Interviewer: The target is a thioredoxin from Actinomycetes: MTMTLDNHDETVKDGIVLIDFWAEWCGPCKRFGPVFEKVSAANEDAVFAKVDTEDQQELAAKYGVTSIPTLVIYRDGIPVFGQPGALPESALTDVLGQVRELDMEQTRAQYEEQLKEAGRA

The starting minibinder is: QKLSEKELAKEIKKVYKKMAKEQGMPMVQIDYDKMSDKAAIEWFLENEDAHKEEFEEAIKLLKELQ

Co-folded model of the target and the binder:
């Protein structure tokens, strides 16, 4: 799906959501795009969303995206993965598998601690 | 040589763990130590030029395998 500032908050609040920050001029994004699409076809229970950083500059700025591609993954409204760089299918599949295995009670407790350290508790 | 590949994967995971702590927003990261060695190495090879300073030791270990 195409993610924008308008649909972001409703999209990420539930379930597993993967966000690919990309741009048309970005060579590595063109290598990652097909991987993202292939994995999405094998994982229809998750939302695979793309943010065109040329079109959605404010949303990219909210994430502090300084290089593309950047992949962010949410589970149940909690960001649980964020890294720059293209991921091959093996790495994306491994990461997604780990996201599915998370103990979300423990994860939420850790997230609240992270918010406290950032002065946002 | 399996030990050398294991050392490379361990170094790669160490770098990604460090990068995860340096993100500009709060988040709870996955456990990079649980990533398969193959996945970690393939991920590194896809992106080694982008973060040469962070991957300096991994690049050195890779050259020893060649």
């Amino acid at each position: 799906m195409t993610m924008t500032l308008d649909n972001h908050d409703e999209t990420v609040k539930d379930g597993i959501v993967l966000i690919d920050f990309w741009a048309e001029w970005c060579g590595p994004c063109k290598r990652f795009g097909p991987v993202f699409e292939k994995v999405s076809a094998a994982n229809e229970d998750a939302v695979f969303a793309k943010v065109d950083t040329e079109d959605q500059q404010e949303l990219a700025a909210k994430y502090g995206v300084t290089s593309i591609p950047t992949l962010v993954i949410y589970r149940d409204g909690i960001p649980v993965f964020g890294q720059p760089g293209a991921l091959p299918e093996s790495a994306l599949t491994d990461v997604l598998g780990q996201v599915r295995e998370l103990d979300m009670e423990q994860t939420r407790a850790q997230y609240e601690e992270q918010l406290k350290e950032a002065g946002r508790a | 040589q399996k030990l050398s590949e294991k050392e490379l994967a361990k170094e790669i995971k160490k770098v990604y763990k460090k990068m995860a702590k340096e993100q500009g927003m709060p988040m709870v990261q996955i456990d990079y130590d649980k990533m398969s060695d193959k996945a970690a190495i393939e991920w590194f090879l896809e992106n080694e030029d982008a973060h040469k300073e962070e991957f300096e030791e991994a690049i050195k270990l890779l050259k020893e395998l060649q």

Where do they meet?

Designer: A long binder loop pairs backbone to backbone with the target's strand at Pro79 and Val80, while the binder's second helix lies along target Gly85 to Ala91. Every structure and outcome here is a computed prediction, not a laboratory measurement.

Interviewer: What about tryptophan in place of both Tyr32 and Met35?

Designer: Tyr32 touches target Phe81 and hydrogen-bonds to Gln83; Met35 rests on target Asp94. This mutant scores far below the start. Trp35 adds target Ala91 and Val95, but Trp32 lacks the hydrogen bond. That loss or the added bulk may be responsible.

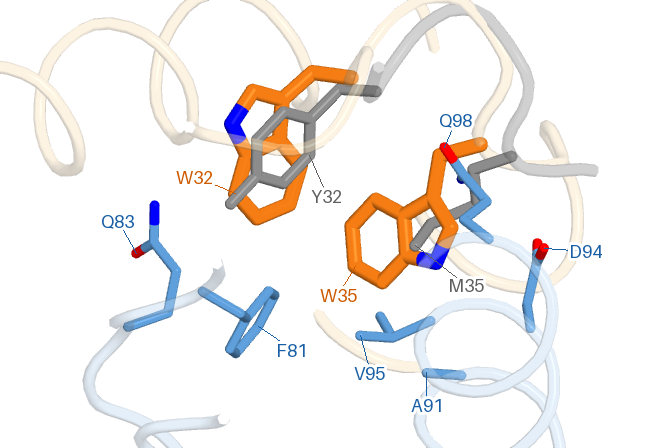
Tryptophan in place of Tyr32 and Met35 near target Phe81, Gln83 and Asp94, with old side chains gray, new ones orange and target residues blue. In every panel, a dashed line is a polar contact in that particular model; the text follows the consensus of the predictions, so the two can differ.

Interviewer: And tyrosine in place of Ala20, phenylalanine in place of Gln23, methionine in place of Val28 and aspartate in place of Asn47?

Designer: Ala20 grazes target Gln83, Gln23 meets target Gly82, Val28 pairs with target Pro79, and Asn47 hydrogen-bonds to the target's Ala86 backbone. The modelled interaction gets weaker. Met28 keeps the pairing and Phe23 adds contacts, but Asp47 disengages, perhaps because aspartate cannot donate a hydrogen bond.

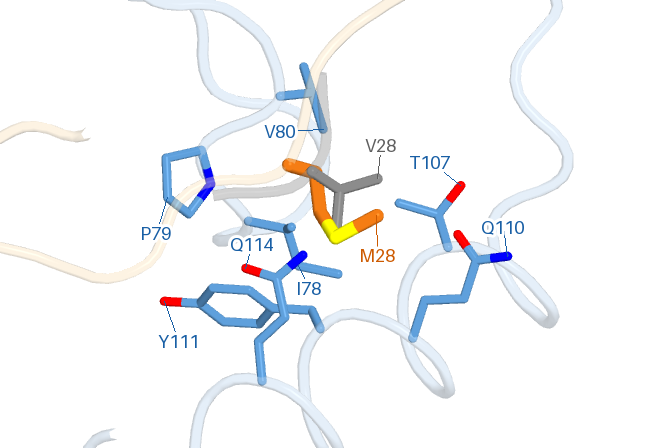
Methionine in place of Val28, beside target Pro79, Val80 and Tyr111.

Interviewer: Isoleucine in place of Lys34, with leucine in place of Ala39?

Designer: Lys34 brushes target Asp94 and Gln98, and Ala39 sits against target Ser90. The pair is computed to be highly unfavorable. No reliable pose emerges, so contacts cannot explain why.

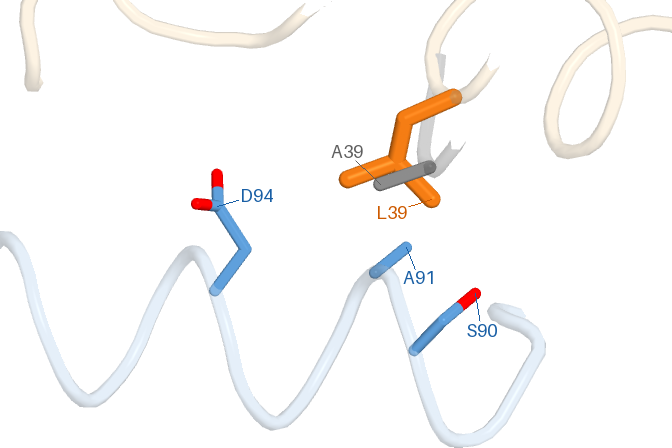
Leucine in place of Ala39, near target Ser90, Ala91 and Asp94.

Interviewer: What of leucine in place of Gln23, tyrosine in place of Met25, glycine in place of Val28 and serine in place of Ala39?

Designer: The originals touch target Gly82, Tyr63, Pro79 and Ser90, respectively. These substitutions are predicted to weaken binding. Ser39 gains a hydrogen bond, but Tyr25 leaves target Tyr63, and Gly28 loses both the backbone pairing and valine's packing against target Thr107, Gln110 and Tyr111. Flexible glycine may loosen the loop.

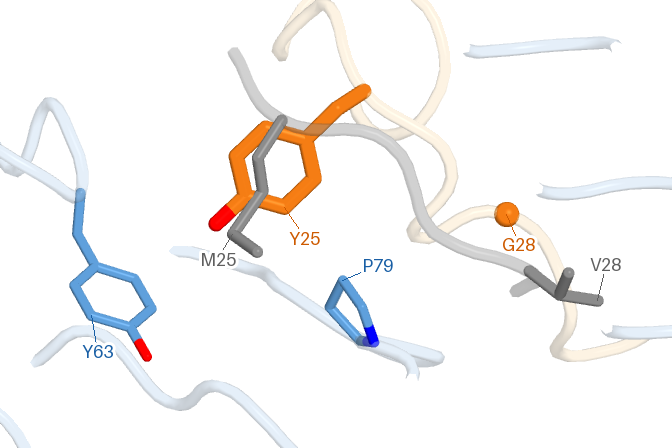
Glycine in place of Val28 and tyrosine in place of Met25 near target Tyr63 and Pro79, with the old binder overlaid on the new pose.

Interviewer: Phenylalanine in place of Tyr16, glutamate in place of both Asp31 and Ala39, and arginine in place of Glu46?

Designer: Tyr16 and Asp31 make backbone hydrogen bonds to target Gln83 and Gln98, Ala39 meets target Ser90, and Glu46 forms a salt bridge with target Arg31. The mutant scores below the start. The pose shifts, the bridge disappears, and Glu31 lies near target Asp94, suggesting poorly matched charges.

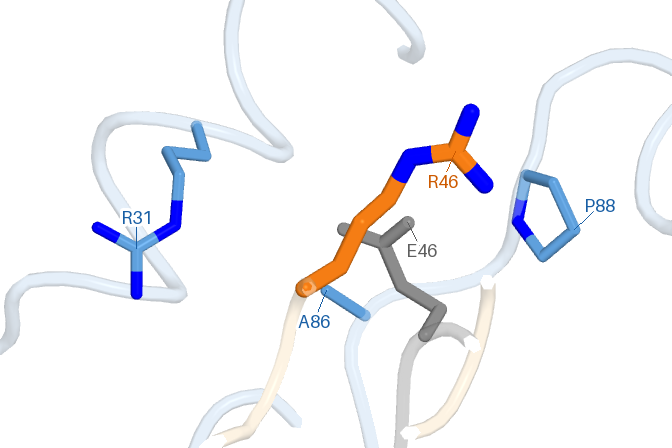
Arginine in place of Glu46, with target Arg31, Ala86 and Pro88.

Interviewer: How about valine in place of Asp31 and histidine in place of Tyr32?

Designer: Asp31's backbone bonds to target Gln98, and Tyr32 engages target Phe81 and Gln83. Predicted binding weakens sharply. Without a trustworthy pose, the cause stays open.

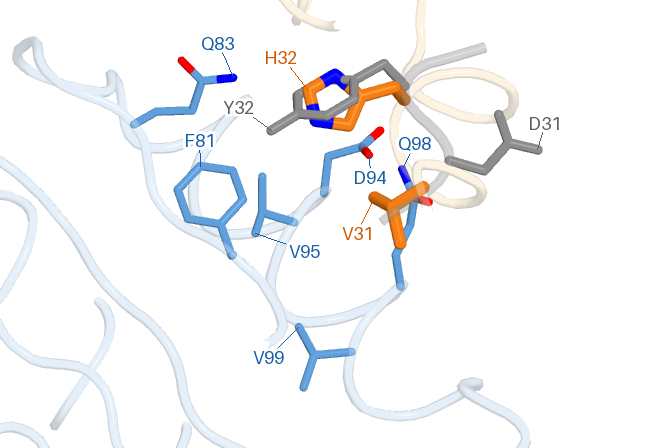
Valine in place of Asp31 and histidine in place of Tyr32, overlaid on the earlier pose near target Phe81, Gln83 and Gln98.

Interviewer: Aspartate in place of Met19, lysine in place of Gln23, leucine in place of Asp31 and methionine in place of Trp43?

Designer: The first three contact target Pro84, Gly82 and Gln98; Trp43 covers target Phe81, Gln83, Leu87, Pro88 and Ala91. This mutant scores far below the start. Its placement is uncertain, and no single substitution can be blamed.

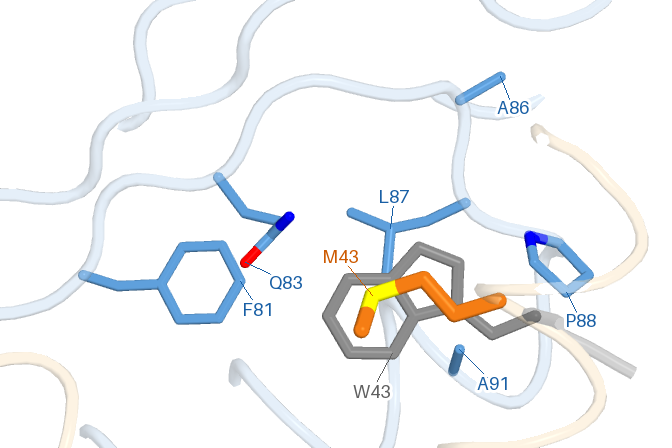
Methionine in place of Trp43, near target Phe81, Leu87 and Pro88.

Interviewer: And aspartate in place of Glu42, with phenylalanine in place of His51?

Designer: Glu42 hydrogen-bonds to target Ser90, while His51 hardly reaches target Pro84. The modelled interaction gets stronger, and this becomes the working design. Asp42 keeps the bond, and Phe51 settles onto target Pro84 and Gly85. A nonpolar ring plausibly suits that surface, though either substitution could contribute.

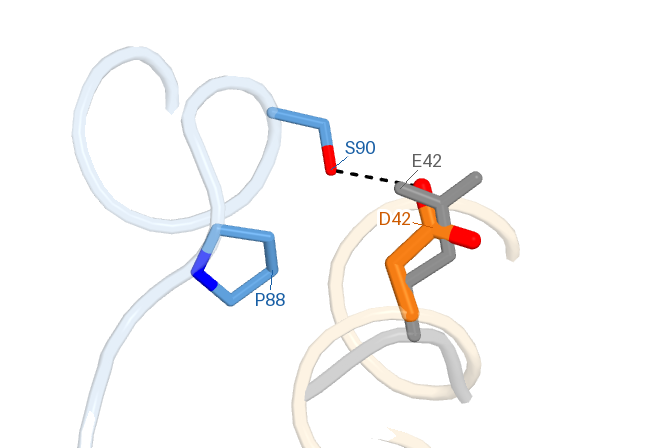
Aspartate in place of Glu42, beside target Pro88 and Ser90.

Interviewer: Proline in place of Gly24 and isoleucine in place of Met25?

Designer: Gly24 skims target Tyr63, and Met25 lies against target Tyr63 and Pro79. The mutant scores above the working design, so both substitutions carry forward. Pro24 meets target Gly64, and Ile25 retains target Tyr63. Both residues restrict backbone motion, which may steady the loop.

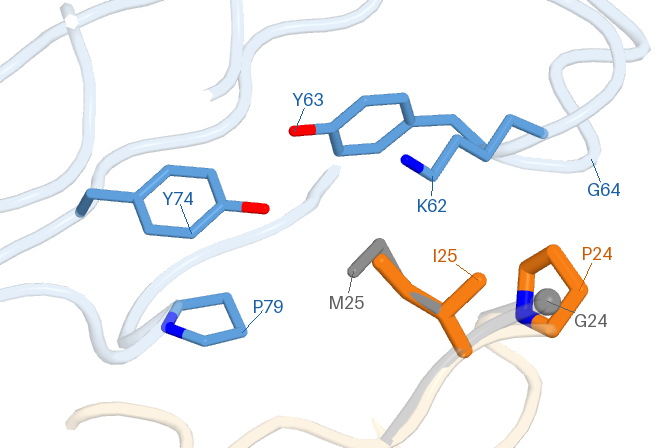
Proline in place of Gly24 and isoleucine in place of Met25, near target Tyr63, Gly64 and Pro79.

Interviewer: What about threonine in place of Val28 and valine in place of Ile30?

Designer: Those residues pair with the target's backbone at Pro79 and Val80, and Ile30 nestles among target Phe81, Val95 and Gln98. The change is computed to be very unfavorable. Both lose their pairing, and binder Gln29 pairs with target Val80 instead. Reduced hydrophobic packing may let the loop slip out of register.

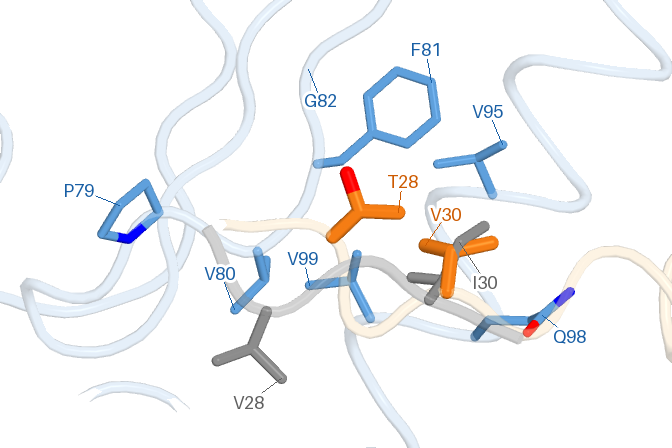
Threonine in place of Val28 and valine in place of Ile30, along target Pro79, Val80 and Phe81.

Interviewer: Phenylalanine in place of Ile25, with tyrosine in place of Trp43?

Designer: Ile25 touches target Tyr63; Trp43 covers the patch around target Leu87 and, in this design, hydrogen-bonds to the target's Ala86 backbone. The modelled interaction gets much weaker. Phe25 adds target Pro79, but Tyr43 loses that bond along with target Phe81, Gln83 and Ala91. Its rigid, polar-tipped ring may fit poorly.

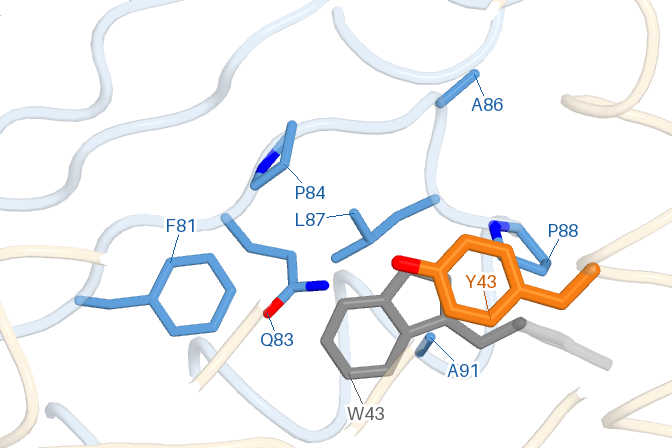
Tyrosine in place of Trp43, with target Phe81, Ala86, Leu87 and Ala91.

Interviewer: Arginine in place of Gln29 and glutamate in place of Lys34?

Designer: Gln29 rests on target Phe81 and hydrogen-bonds to the Gly82 backbone; Lys34 only grazes target Gln98. This scores far below the working design. Arg29 makes little contact, and both its neighbors lose their backbone pairing, suggesting that glutamine helps align the loop.

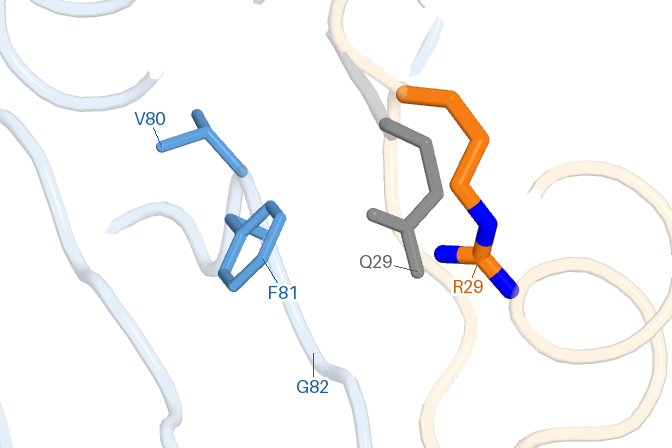
Arginine in place of Gln29, near target Val80, Phe81 and Gly82.

Interviewer: And alanine in place of Pro26, tyrosine in place of Val28, tryptophan in place of Tyr32 and serine in place of Asp42?

Designer: Pro26 leans on target Leu115, and the others hydrogen-bond with target Pro79, Gln83 and Ser90, respectively. The set is predicted to weaken binding greatly. Those contacts vanish, although Trp32 still packs against target Phe81 and Gln83. Tyr28 may be too bulky for the pairing.

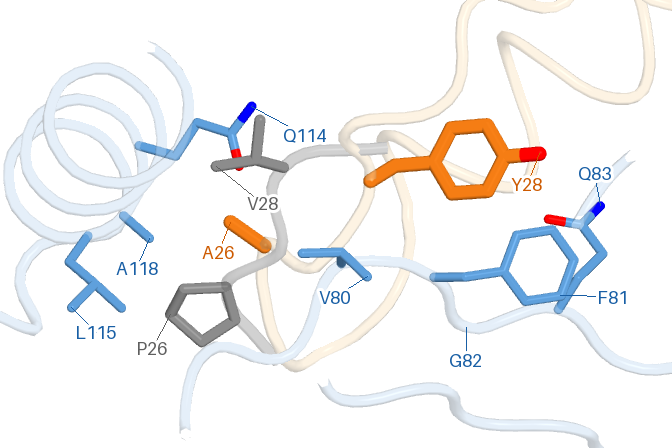
Tyrosine in place of Val28 and alanine in place of Pro26, with target Val80, Gln114 and Leu115.

Interviewer: Asparagine in place of Glu46 and leucine in place of Phe51?

Designer: Glu46 bridges to target Arg31, and Phe51 covers target Pro84 and Gly85. Together the substitutions are computed to be strongly unfavorable. Asn46 bonds to the target's Ala86 backbone but loses the salt bridge, while Leu51 scarcely reaches target Pro84. Either loss could matter.

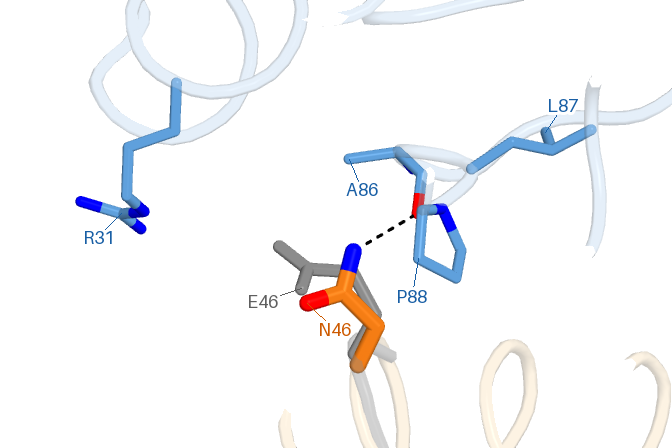
Asparagine in place of Glu46, near target Arg31, Ala86 and Pro88.

Interviewer: How about leucine in place of both Ile30 and Glu46?

Designer: Ile30 pairs with target Val80 and touches Phe81; Glu46 offsets target Arg31's charge. The mutant scores below the working design. Leu30 reaches target Val99 and Leu102, and Leu46 adds target Leu87, but this packing apparently cannot replace the lost backbone pairing and salt bridge.

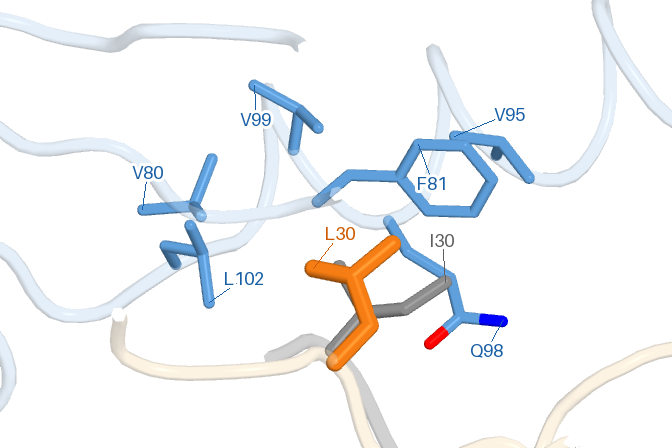
Leucine in place of Ile30, among target Val80, Val95, Val99 and Leu102.

Interviewer: Leucine in place of Gln23, methionine in place of Trp43, glutamate in place of Ala50 and lysine in place of Glu56?

Designer: Gln23 touches target Gly82, Trp43 fills the patch around target Leu87, and the other two make no lasting contact. This combination is predicted to strengthen binding and becomes the working design. Leu23 adds target Thr70, Met43 keeps target Gln83, Leu87, Pro88 and Ala91, and Lys56 stays uninvolved. Glu50 meets target Pro28 and forms a salt bridge with target Arg31. That bridge may help, but nothing isolates it. Leu23 and Met43 each appear in lower-scoring mutants too, so the accompanying substitutions seem to matter.

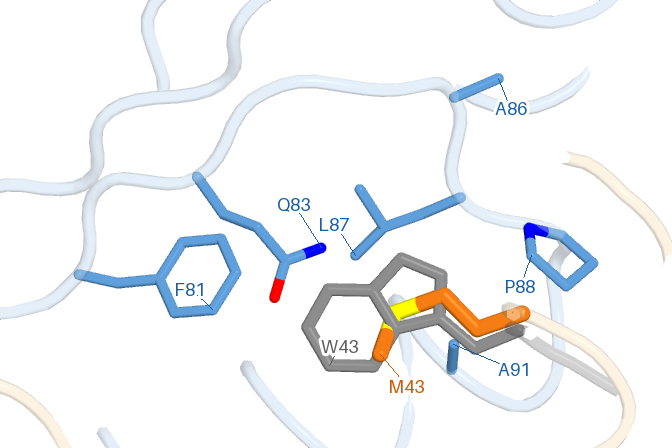
Methionine in place of Trp43, beside target Gln83, Leu87, Pro88 and Ala91.

Interviewer: Which design is best overall?

Designer: That one, which scores far above the start. It carries Leu23, Pro24, Ile25, Asp42, Met43, Glu50, Phe51 and Lys56: QKLSEKELAKEIKKVYKKMAKELPIPMVQIDYDKMSDKAAIDMFLENEDEFKEEFKEAIKLLKELQ

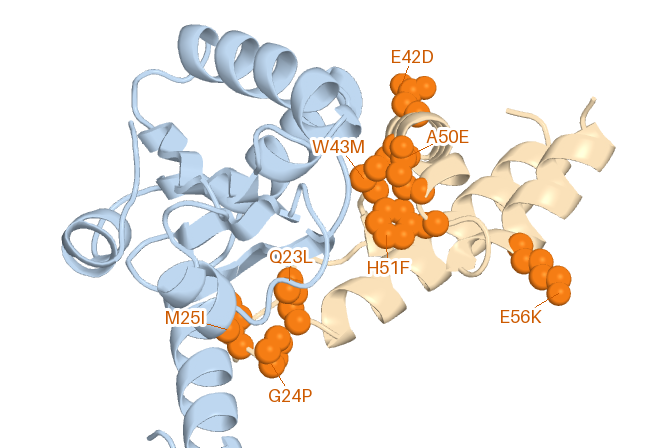
The whole final complex, with the target pale blue, the binder pale orange and side chains that differ from the start as orange spheres.

Interviewer: What does this target want from a binder?

Designer: The substitutions come in groups, so individual preferences are inferences. The predictions favor a loop paired with target Pro79 and Val80, using branched hydrophobic Val28 and Ile30, with Gln29 bonding to the target's backbone between them. Proline and isoleucine suit binder positions 24 and 25, and Tyr32 supplies a hydrogen bond to target Gln83.

Along and just beyond the binder's second helix, they favor hydrogen-bonding side chains at 42 and 47, a hydrophobic one at 43 that reaches target Gln83 and Ala91, acids at 46 and 50 facing target Arg31, and phenylalanine at 51. They disfavor mutants that disturb the backbone pairing, replace Tyr32 or remove the negative charge at 46, even when new packing appears elsewhere.